# Minibinder design against a nicotinamidase-related amidase

The target was a nicotinamidase-related amidase from an unclassified Bradyrhizobium.

Target sequence: MVEKALPNSFAGTDLQARLAATGCKNIVLAGFMTHMCISSTARAALDLGLRTTIAADACATRDLPDGRGGTLDARTIHEVALAELSDRFAIIARSDALI

Starting binder: QYVLILLDKPPHFFFVMAFSDDDDEESESSRKALRVILKFFRKLAKAYAKKGYDSFSASDFEEAFDEEILEELFEAGNDEADKLIIDMYLAILQ

The two are predicted to dock like this:
Amino acid sequence: MVEKALPNSFAGTDLQARLAATGCKNIVLAGFMTHMCISSTARAALDLGLRTTIAADACATRDLPDGRGGTLDARTIHEVALAELSDRFAIIARSDALI
Amino acid sequence: QYVLILLDKPPHFFFVMAFSDDDDEESESSRKALRVILKFFRKLAKAYAKKGYDSFSASDFEEAFDEEILEELFEAGNDEADKLIIDMYLAILQ
């Protein structure tokens, strides 16, 4: 288990070294929160030469404010976060496609 | 070759797994472990979405760690997958 203090899982950790020791360049991401740790890690992974897949149904996030006194619900935040990442940073797949 | 890596503190578990495109026997055992871990995280994601950020707790972890998950861990025969789930549970209790 590796502990991190920032959303980017590579920042201030030995994650890059651990992945390099495997000899593998394909990674799968899952967990919380879709817009936060998943997004920041996937974006950093591209710069590190990793090929990233995100298991969409194995991720979740929370409601966020819309900047106008209202709320964007977690489903909308989740879908938008994944849509952004799909444009360059990661393949978005269901977990069933990965097994 | 597969490496099971858990990143983050409770309740914001983050999982990274590295795997090879190769299709050998060791990769097959690790692929079975991947299947179990992804199924487990899918159950956690459903609980997280249902209860929300502030209400997610150790009991949600226990509900996701059900008989289906337990049977698949046994069938996978992968101690590293077992360790990962136990480590996550212990981290939630802290």
């Amino acid at each position: 288990m590796v502990e991190k203090a920032l959303p980017n899982s590579f920042a201030g950790t030995d994650l890059q070294a651990r992945l390099a020791a495997t000899g593998c360049k394909n990674i799968v991401l899952a967990g919380f929160m879709t817009h936060m740790c998943i997004s920041s890690t996937a974006r950093a992974a591209l710069d590190l030469g990793l090929r990233t897949t995100i298991a969409a149904d194995a991720c979740a996030t929370r409601d966020l404010p819309d900047g106008r006194g209202g709320t964007l619900d977690a489903r909308t935040i989740h879908e938008v976060a994944l849509a952004e990442l799909s444009d360059r940073f990661a393949i978005i797949a269901r977990s069933d496609a990965l097994i | 070759q597969y490496v099971l890596i858990l990143l983050d503190k409770p309740p914001h578990f983050f999982f990274v797994m590295a795997f090879s495109d190769d299709d050998d026997e060791e990769s097959e055992s690790s692929r079975k472990a991947l299947r179990v871990i992804l199924k487990f995280f899918r159950k956690l994601a459903k609980a997280y979405a249902k209860k929300g950020y502030d209400s997610f707790s150790a009991s949600d972890f226990e509900e996701a760690f059900d008989e289906e998950i337990l049977e698949e861990l046994f069938e996978a025969g992968n101690d590293e997958a077992d360790k990962l789930i136990i480590d996550m549970y212990l981290a939630i209790l802290q």

All structures and all gains, losses and ties in binding described here were computed rather than measured.

Round 1. In the predictions, the binder changes L34F and Y48F appeared to boost binding. In helix 1, L34 had only grazed target L98, whereas F34 packed against target V28 and L98. F48, in the same helix, kept the tyrosine's contacts with target F32, A60 and T61. Better hydrophobic filling at 34 seemed the likelier cause, though neither change was tested alone. This variant became the parent.

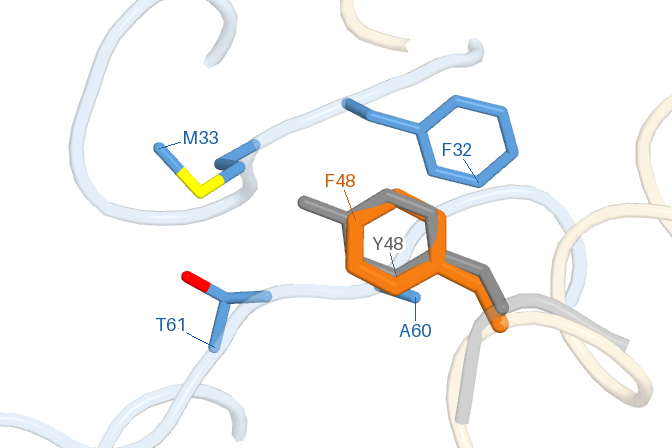
Y48F beside target F32, M33, A60 and T61, with the old side chain gray, the new one orange and target residues blue. Each close-up shows one of several predicted models, with close polar atoms joined by dashes; the text follows the consensus of the predictions, so the two can differ.

Round 2. With L4R, R42E and F48S, predicted engagement with the target faded sharply. In helix 1, R42 had formed a salt bridge with target D96 and a hydrogen bond with target S95; E42 instead put a negative charge near target D57. S48 scarcely reached the patch its ring had covered, and R4, in strand 1, lost a backbone hydrogen bond to target V2. Any of these could have hurt, and the parent was kept.

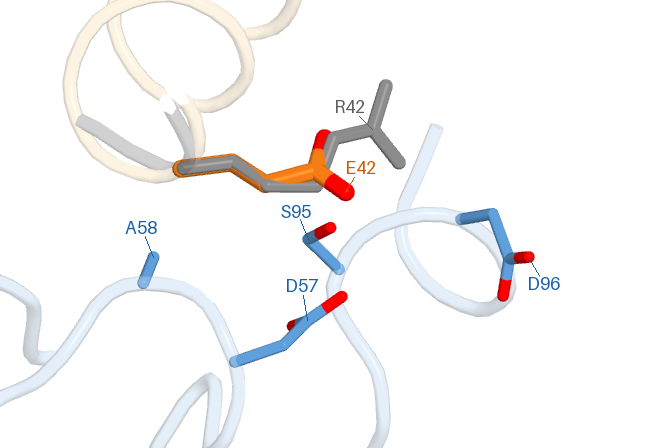
R42E with target D57, A58, S95 and D96.

Round 3. The binder bearing Y2F, L4Y and L6K, all in strand 1, was predicted to perform like the parent. F2 lost a marginal contact with target T22. Packing against target M1 passed from position 6 to Y4, while K6 made backbone hydrogen bonds to target V2 and K4. Pairing through the backbone may explain why the new side chains were tolerated. The changes were not kept.

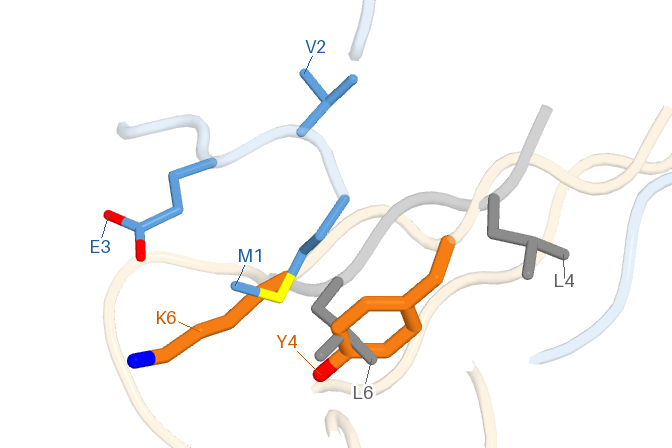
L6K and L4Y with target M1, V2 and E3.

Round 4. Within the binder's strand 2, F14V and F19Y increased predicted affinity. F14 had contacted target L29, C37, I38 and T41, while the smaller V14 met only I38. Y19 traded packing on target V28 for light contact with target C24 and N26. These thinner contacts did not explain the gain, although strand 1 made new ones with target V2 and L15, and valine generally suits strands. Both changes entered the parent.

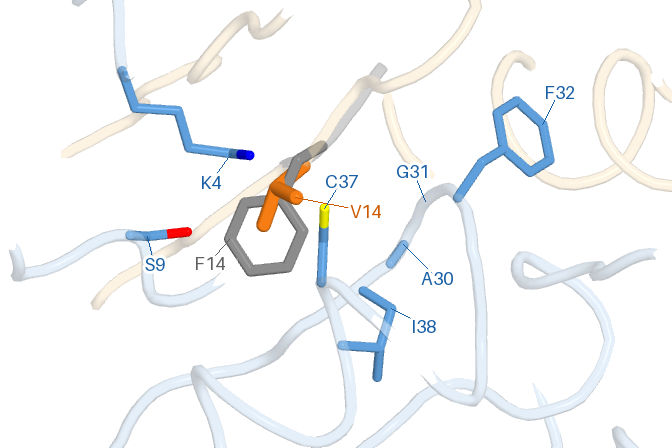
F14V among target K4, S9, A30, G31, F32, C37 and I38.

Round 5. With the loop changes G52N and D54E on the binder, computed affinity matched the parent's. Neither position had touched the target consistently. N52 now hydrogen-bonded to target D63, and E54 formed a salt bridge with target R62. Such polar pairs may have only repaid the cost of displacing water. The parent stayed.

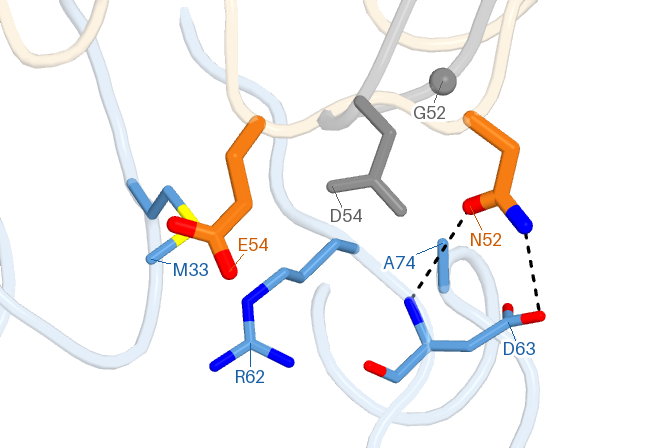
G52N and D54E with target M33, R62, D63 and A74.

Round 6. L4F and M88K left the binder's modelled hold much looser than the parent's. In strand 1, F4 kept target L15 and R18 but exchanged target V2 for L19. Position 88, in helix 4, only brushed target M1 before and after, though its neighbor D87 lost contact with that residue. Lysine in place of methionine may have disturbed the binder's own packing. Both changes were dropped.

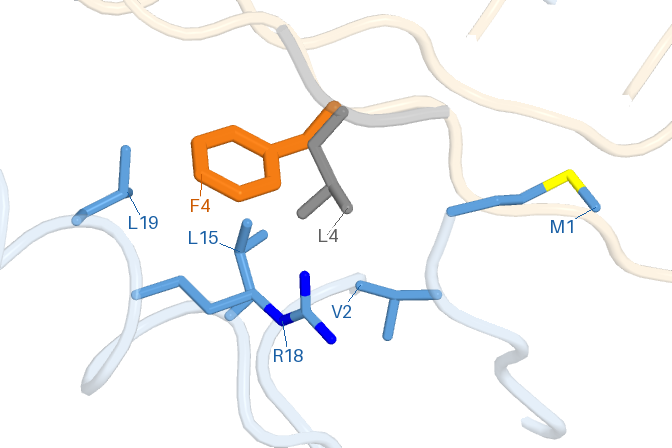
L4F with target M1, V2, L15, R18 and L19.

Round 7. In the model, L6A and L38F appeared to compromise binding. L6 had rested against target V2, K4, S9 and L15, and alanine retained little of that. In helix 1, F38 reached target V28, A30 and A55, but binder F34 lost target V28 and L98, suggesting that the two rings competed for space. The parent was retained.

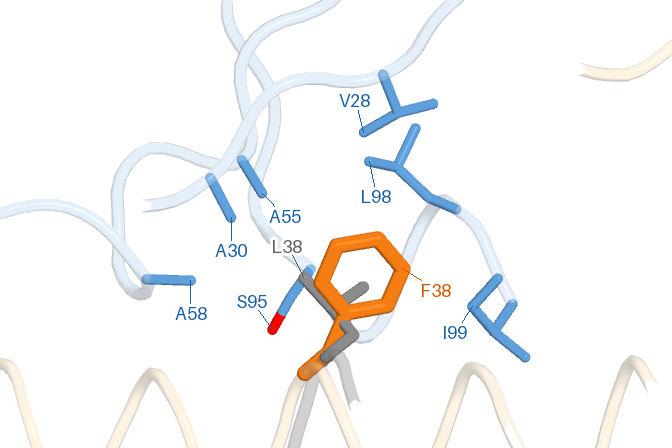
L38F with target V28, A30, A55, A58, S95, L98 and I99.

Round 8. The L38M and R42G variant's engagement with the target was predicted to fade. M38 held on to target S95 but not L98. G42 gave up arginine's salt bridge to target D96 and hydrogen bond to target S95, and glycine's flexibility may also have weakened helix 1. Neither change was kept.

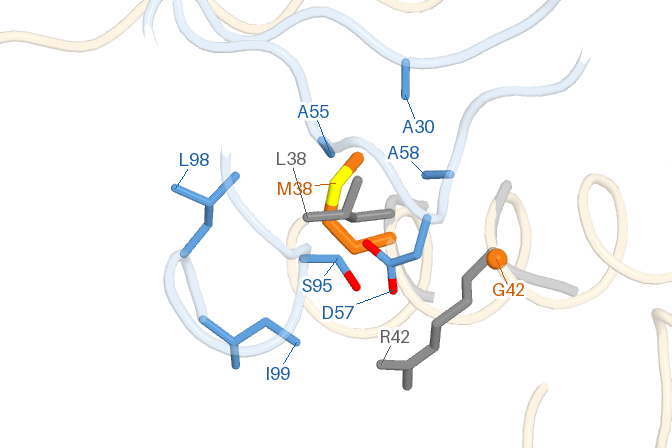
L38M and R42G near target D57, A58, S95 and L98.

Round 9. The binder bearing Y2F, F41W and L44V underperformed the parent in the predictions. Without its hydroxyl, position 2 lost a hydrogen bond to target R18, and its packing against target T22 went too. In helix 1, W41 added target F32 to its contacts with target A30 and G31, and V44 still touched that same F32. The lost bond or valine's poor fit to helices may have outweighed the added contact. The parent stood.

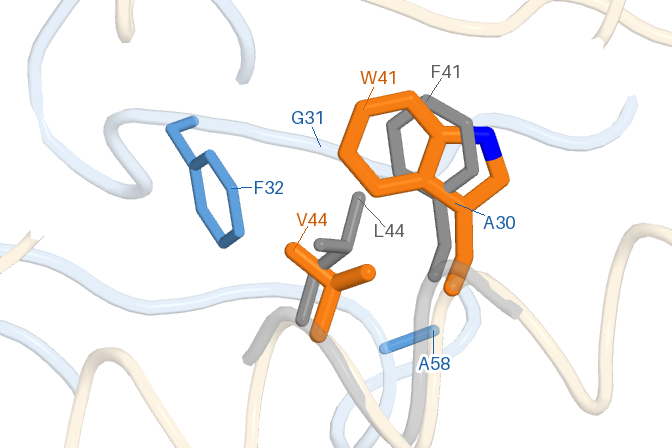
F41W and L44V with target A30, G31, F32 and A58.

Round 10. Within the binder, L7A and A45L greatly decreased predicted affinity. In strand 1, L7 had packed against target M1 and paired with the backbone of target V2 and K4; A7 made only glancing contacts. In helix 1, L45 kept target F32, A58 and C59 and added A60. Strand 1 may have loosened, or leucine may have been too bulky at a close approach. Both changes were discarded.

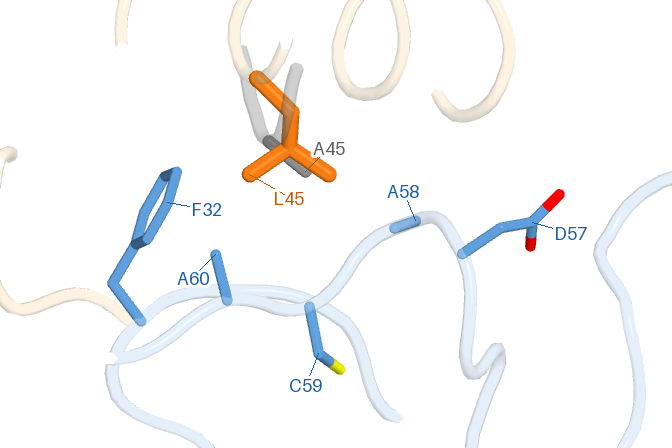
A45L with target F32, D57, A58, C59 and A60.

Round 11. With L4F and F41M on the binder, computed affinity decreased relative to the parent. F4 again lost target V2, this time reaching target L19 and T22. M41 kept target A30 but lost G31, perhaps because a flat ring covers glycine better than a flexible chain does. L4F had now appeared in two losing variants, though never alone. The parent was unchanged.

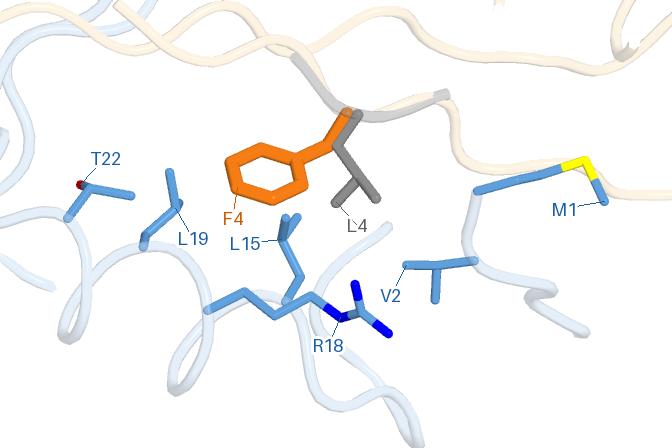
L4F with target M1, V2, L15, R18, L19 and T22.

Round 12. F34I and L38Y left the binder's predicted hold far looser. I34 had no lasting contact where phenylalanine had met target V28 and L98. Y38 touched both of those residues as well as target S95, so a ring one helical turn along apparently could not stand in for the ring at 34. Neither change was carried forward.

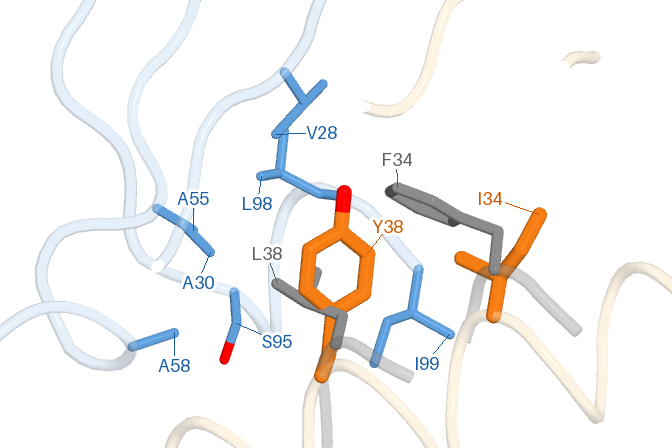
L38Y and F34I near target V28, A30, S95, L98 and I99.

Round 13. In the predictions, I5L, D8W and R42K appeared to boost binding. In strand 1, D8 had formed a salt bridge with target K4; W8 instead spread over target K4, A5, P7 and M36 and hydrogen-bonded to the A5 backbone. L5 added packing against target M1. K42 formed a salt bridge with target D57 in place of D96, though it lay near the positive target R94. Tryptophan's broad surface was a plausible contributor, but its effect was not isolated. All three changes entered the parent.

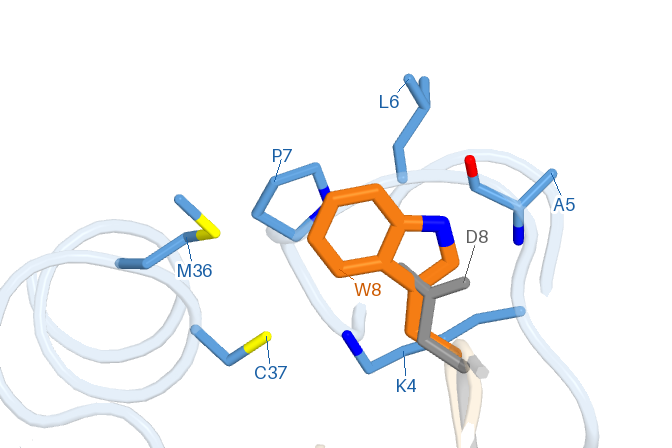
D8W with target K4, A5, L6, P7, M36 and C37.

Round 14. The D54E and F56V variant's modelled engagement with the target faded. Neither loop position had steady target contact before or after, so the effect was probably indirect. Binder A45 lost target F32 and C59, and binder F48 lost target M33, hinting that F56 had supported that end of helix 1. The parent was kept.

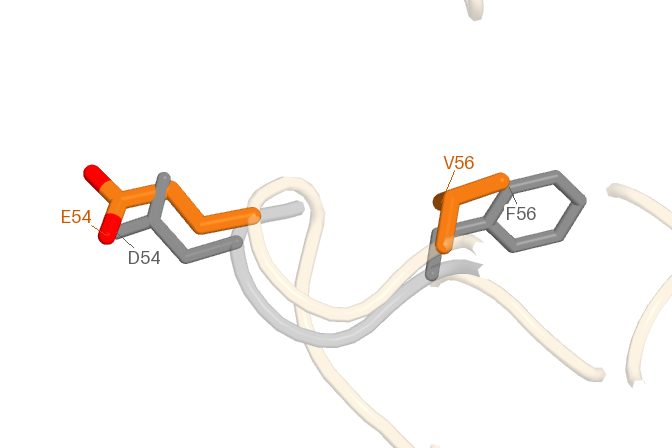
D54E and F56V, with no target residue close enough to draw.

Round 15. The binder bearing Y2F and L38F was predicted to underperform the parent. F2 packed against target R18, L19, T22 and C24 but lacked the hydrogen bond to R18. F38 moved from target S95 and L98 to V28, A30 and A55. As in round 7, binder F34 lost target V28 and L98, again suggesting crowding. Both changes were dropped.

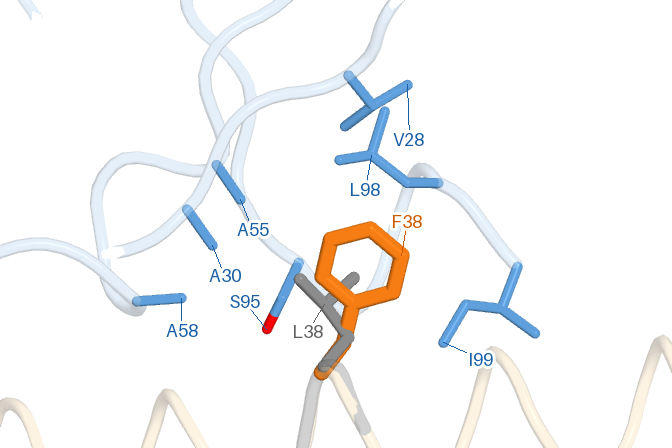
L38F with target V28, A30, A55, A58, S95, L98 and I99.

Round 16. Within the binder, F13Y and D54E decreased predicted affinity. In strand 2, F13 had paired with the backbone of target F32. The binder now shifted on the target, placing Y13 against target M1 and E3 and breaking the hydrogen bond from binder Y2 to target R18. E54 made no steady contact and had been part of a neutral pair in round 5, making Y13 the likelier cause. The parent stayed.

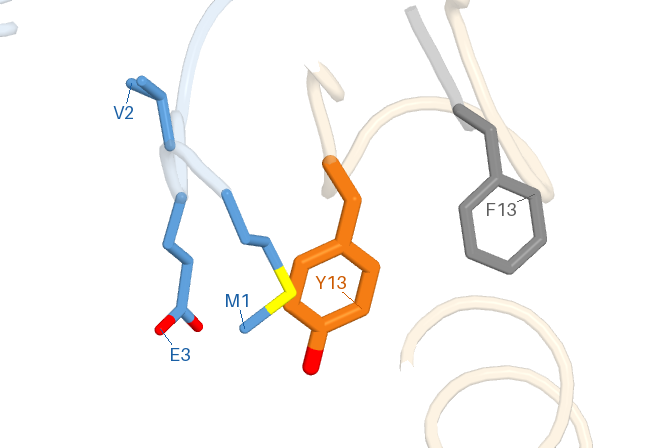
F13Y with target M1, V2 and E3, the old binder laid onto the new pose.

Round 17. With F34W and F41W on the binder, computed affinity fell below the parent's. W34 only grazed target I99, where phenylalanine had packed against target V28, L98 and I99, so it was possibly too large for the site. W41 reached nothing beyond target A30, G31 and F32, which F41 already covered, and binder L44 lost target F32. Neither change was kept.

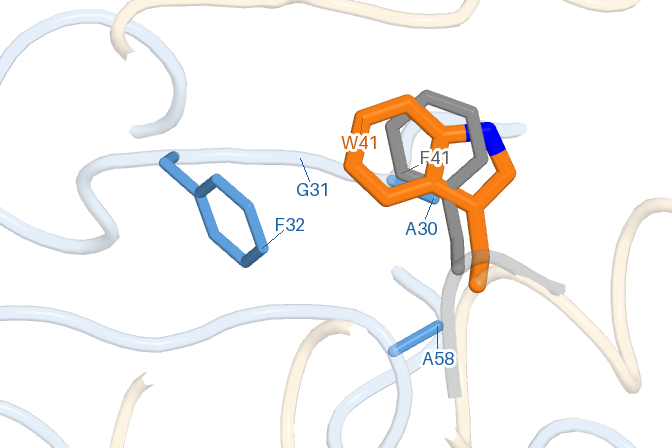
F41W with target A30, G31, F32 and A58.

The best design was the parent from round 13, carrying I5L, D8W, F14V, F19Y, L34F, R42K and Y48F. It was predicted to bind far better than the starting binder, and its interface was modelled with confidence.

Final binder: QYVLLLLWKPPHFVFVMAYSDDDDEESESSRKAFRVILKFFKKLAKAFAKKGYDSFSASDFEEAFDEEILEELFEAGNDEADKLIIDMYLAILQ

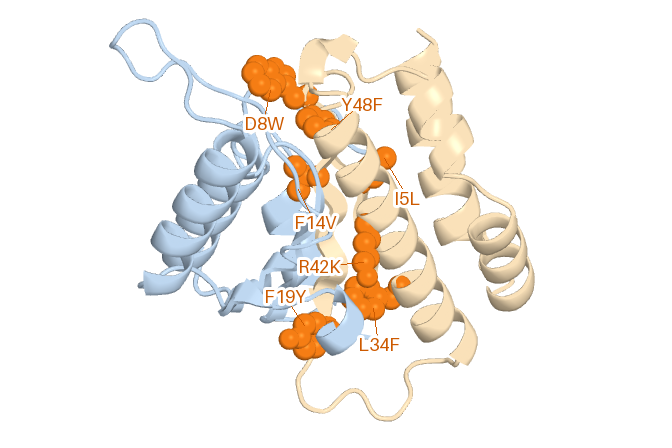
The final complex, with the target pale blue, the binder pale orange and side chains that differ from the start as orange spheres.

The predictions favored a binder that paired two strands with the target's backbone: strand 1 along target V2 and K4, and strand 2 along target N26 to F32. In strand 1, the favored set was tyrosine at 2 for its hydrogen bond to target R18, leucines at 4 through 7 against the target's N-terminal stretch, and tryptophan at 8. In strand 2, it was phenylalanine at 13, a compact valine at 14 and tyrosine at 19.

In helix 1, the predictions favored phenylalanine at 34 against target V28, L98 and I99, with the smaller leucine beside it at 38. Phenylalanines at 41 and 48 and alanine at 45 covered the surface around target F32, and a positive side chain at 42 suited target D57 and D96.

Because changes always came in groups, these preferences remain inferences. The predictions disfavored variants with a ring at binder position 38, isoleucine or tryptophan at 34, methionine or tryptophan at 41, glutamate or glycine at 42, phenylalanine at 4, or tyrosine at 13. They also disfavored variants that trimmed the binder's hydrophobic side chains at 6, 7, 48 or 56, and they gave no reward for extra polar contacts from the loop at 52 and 54.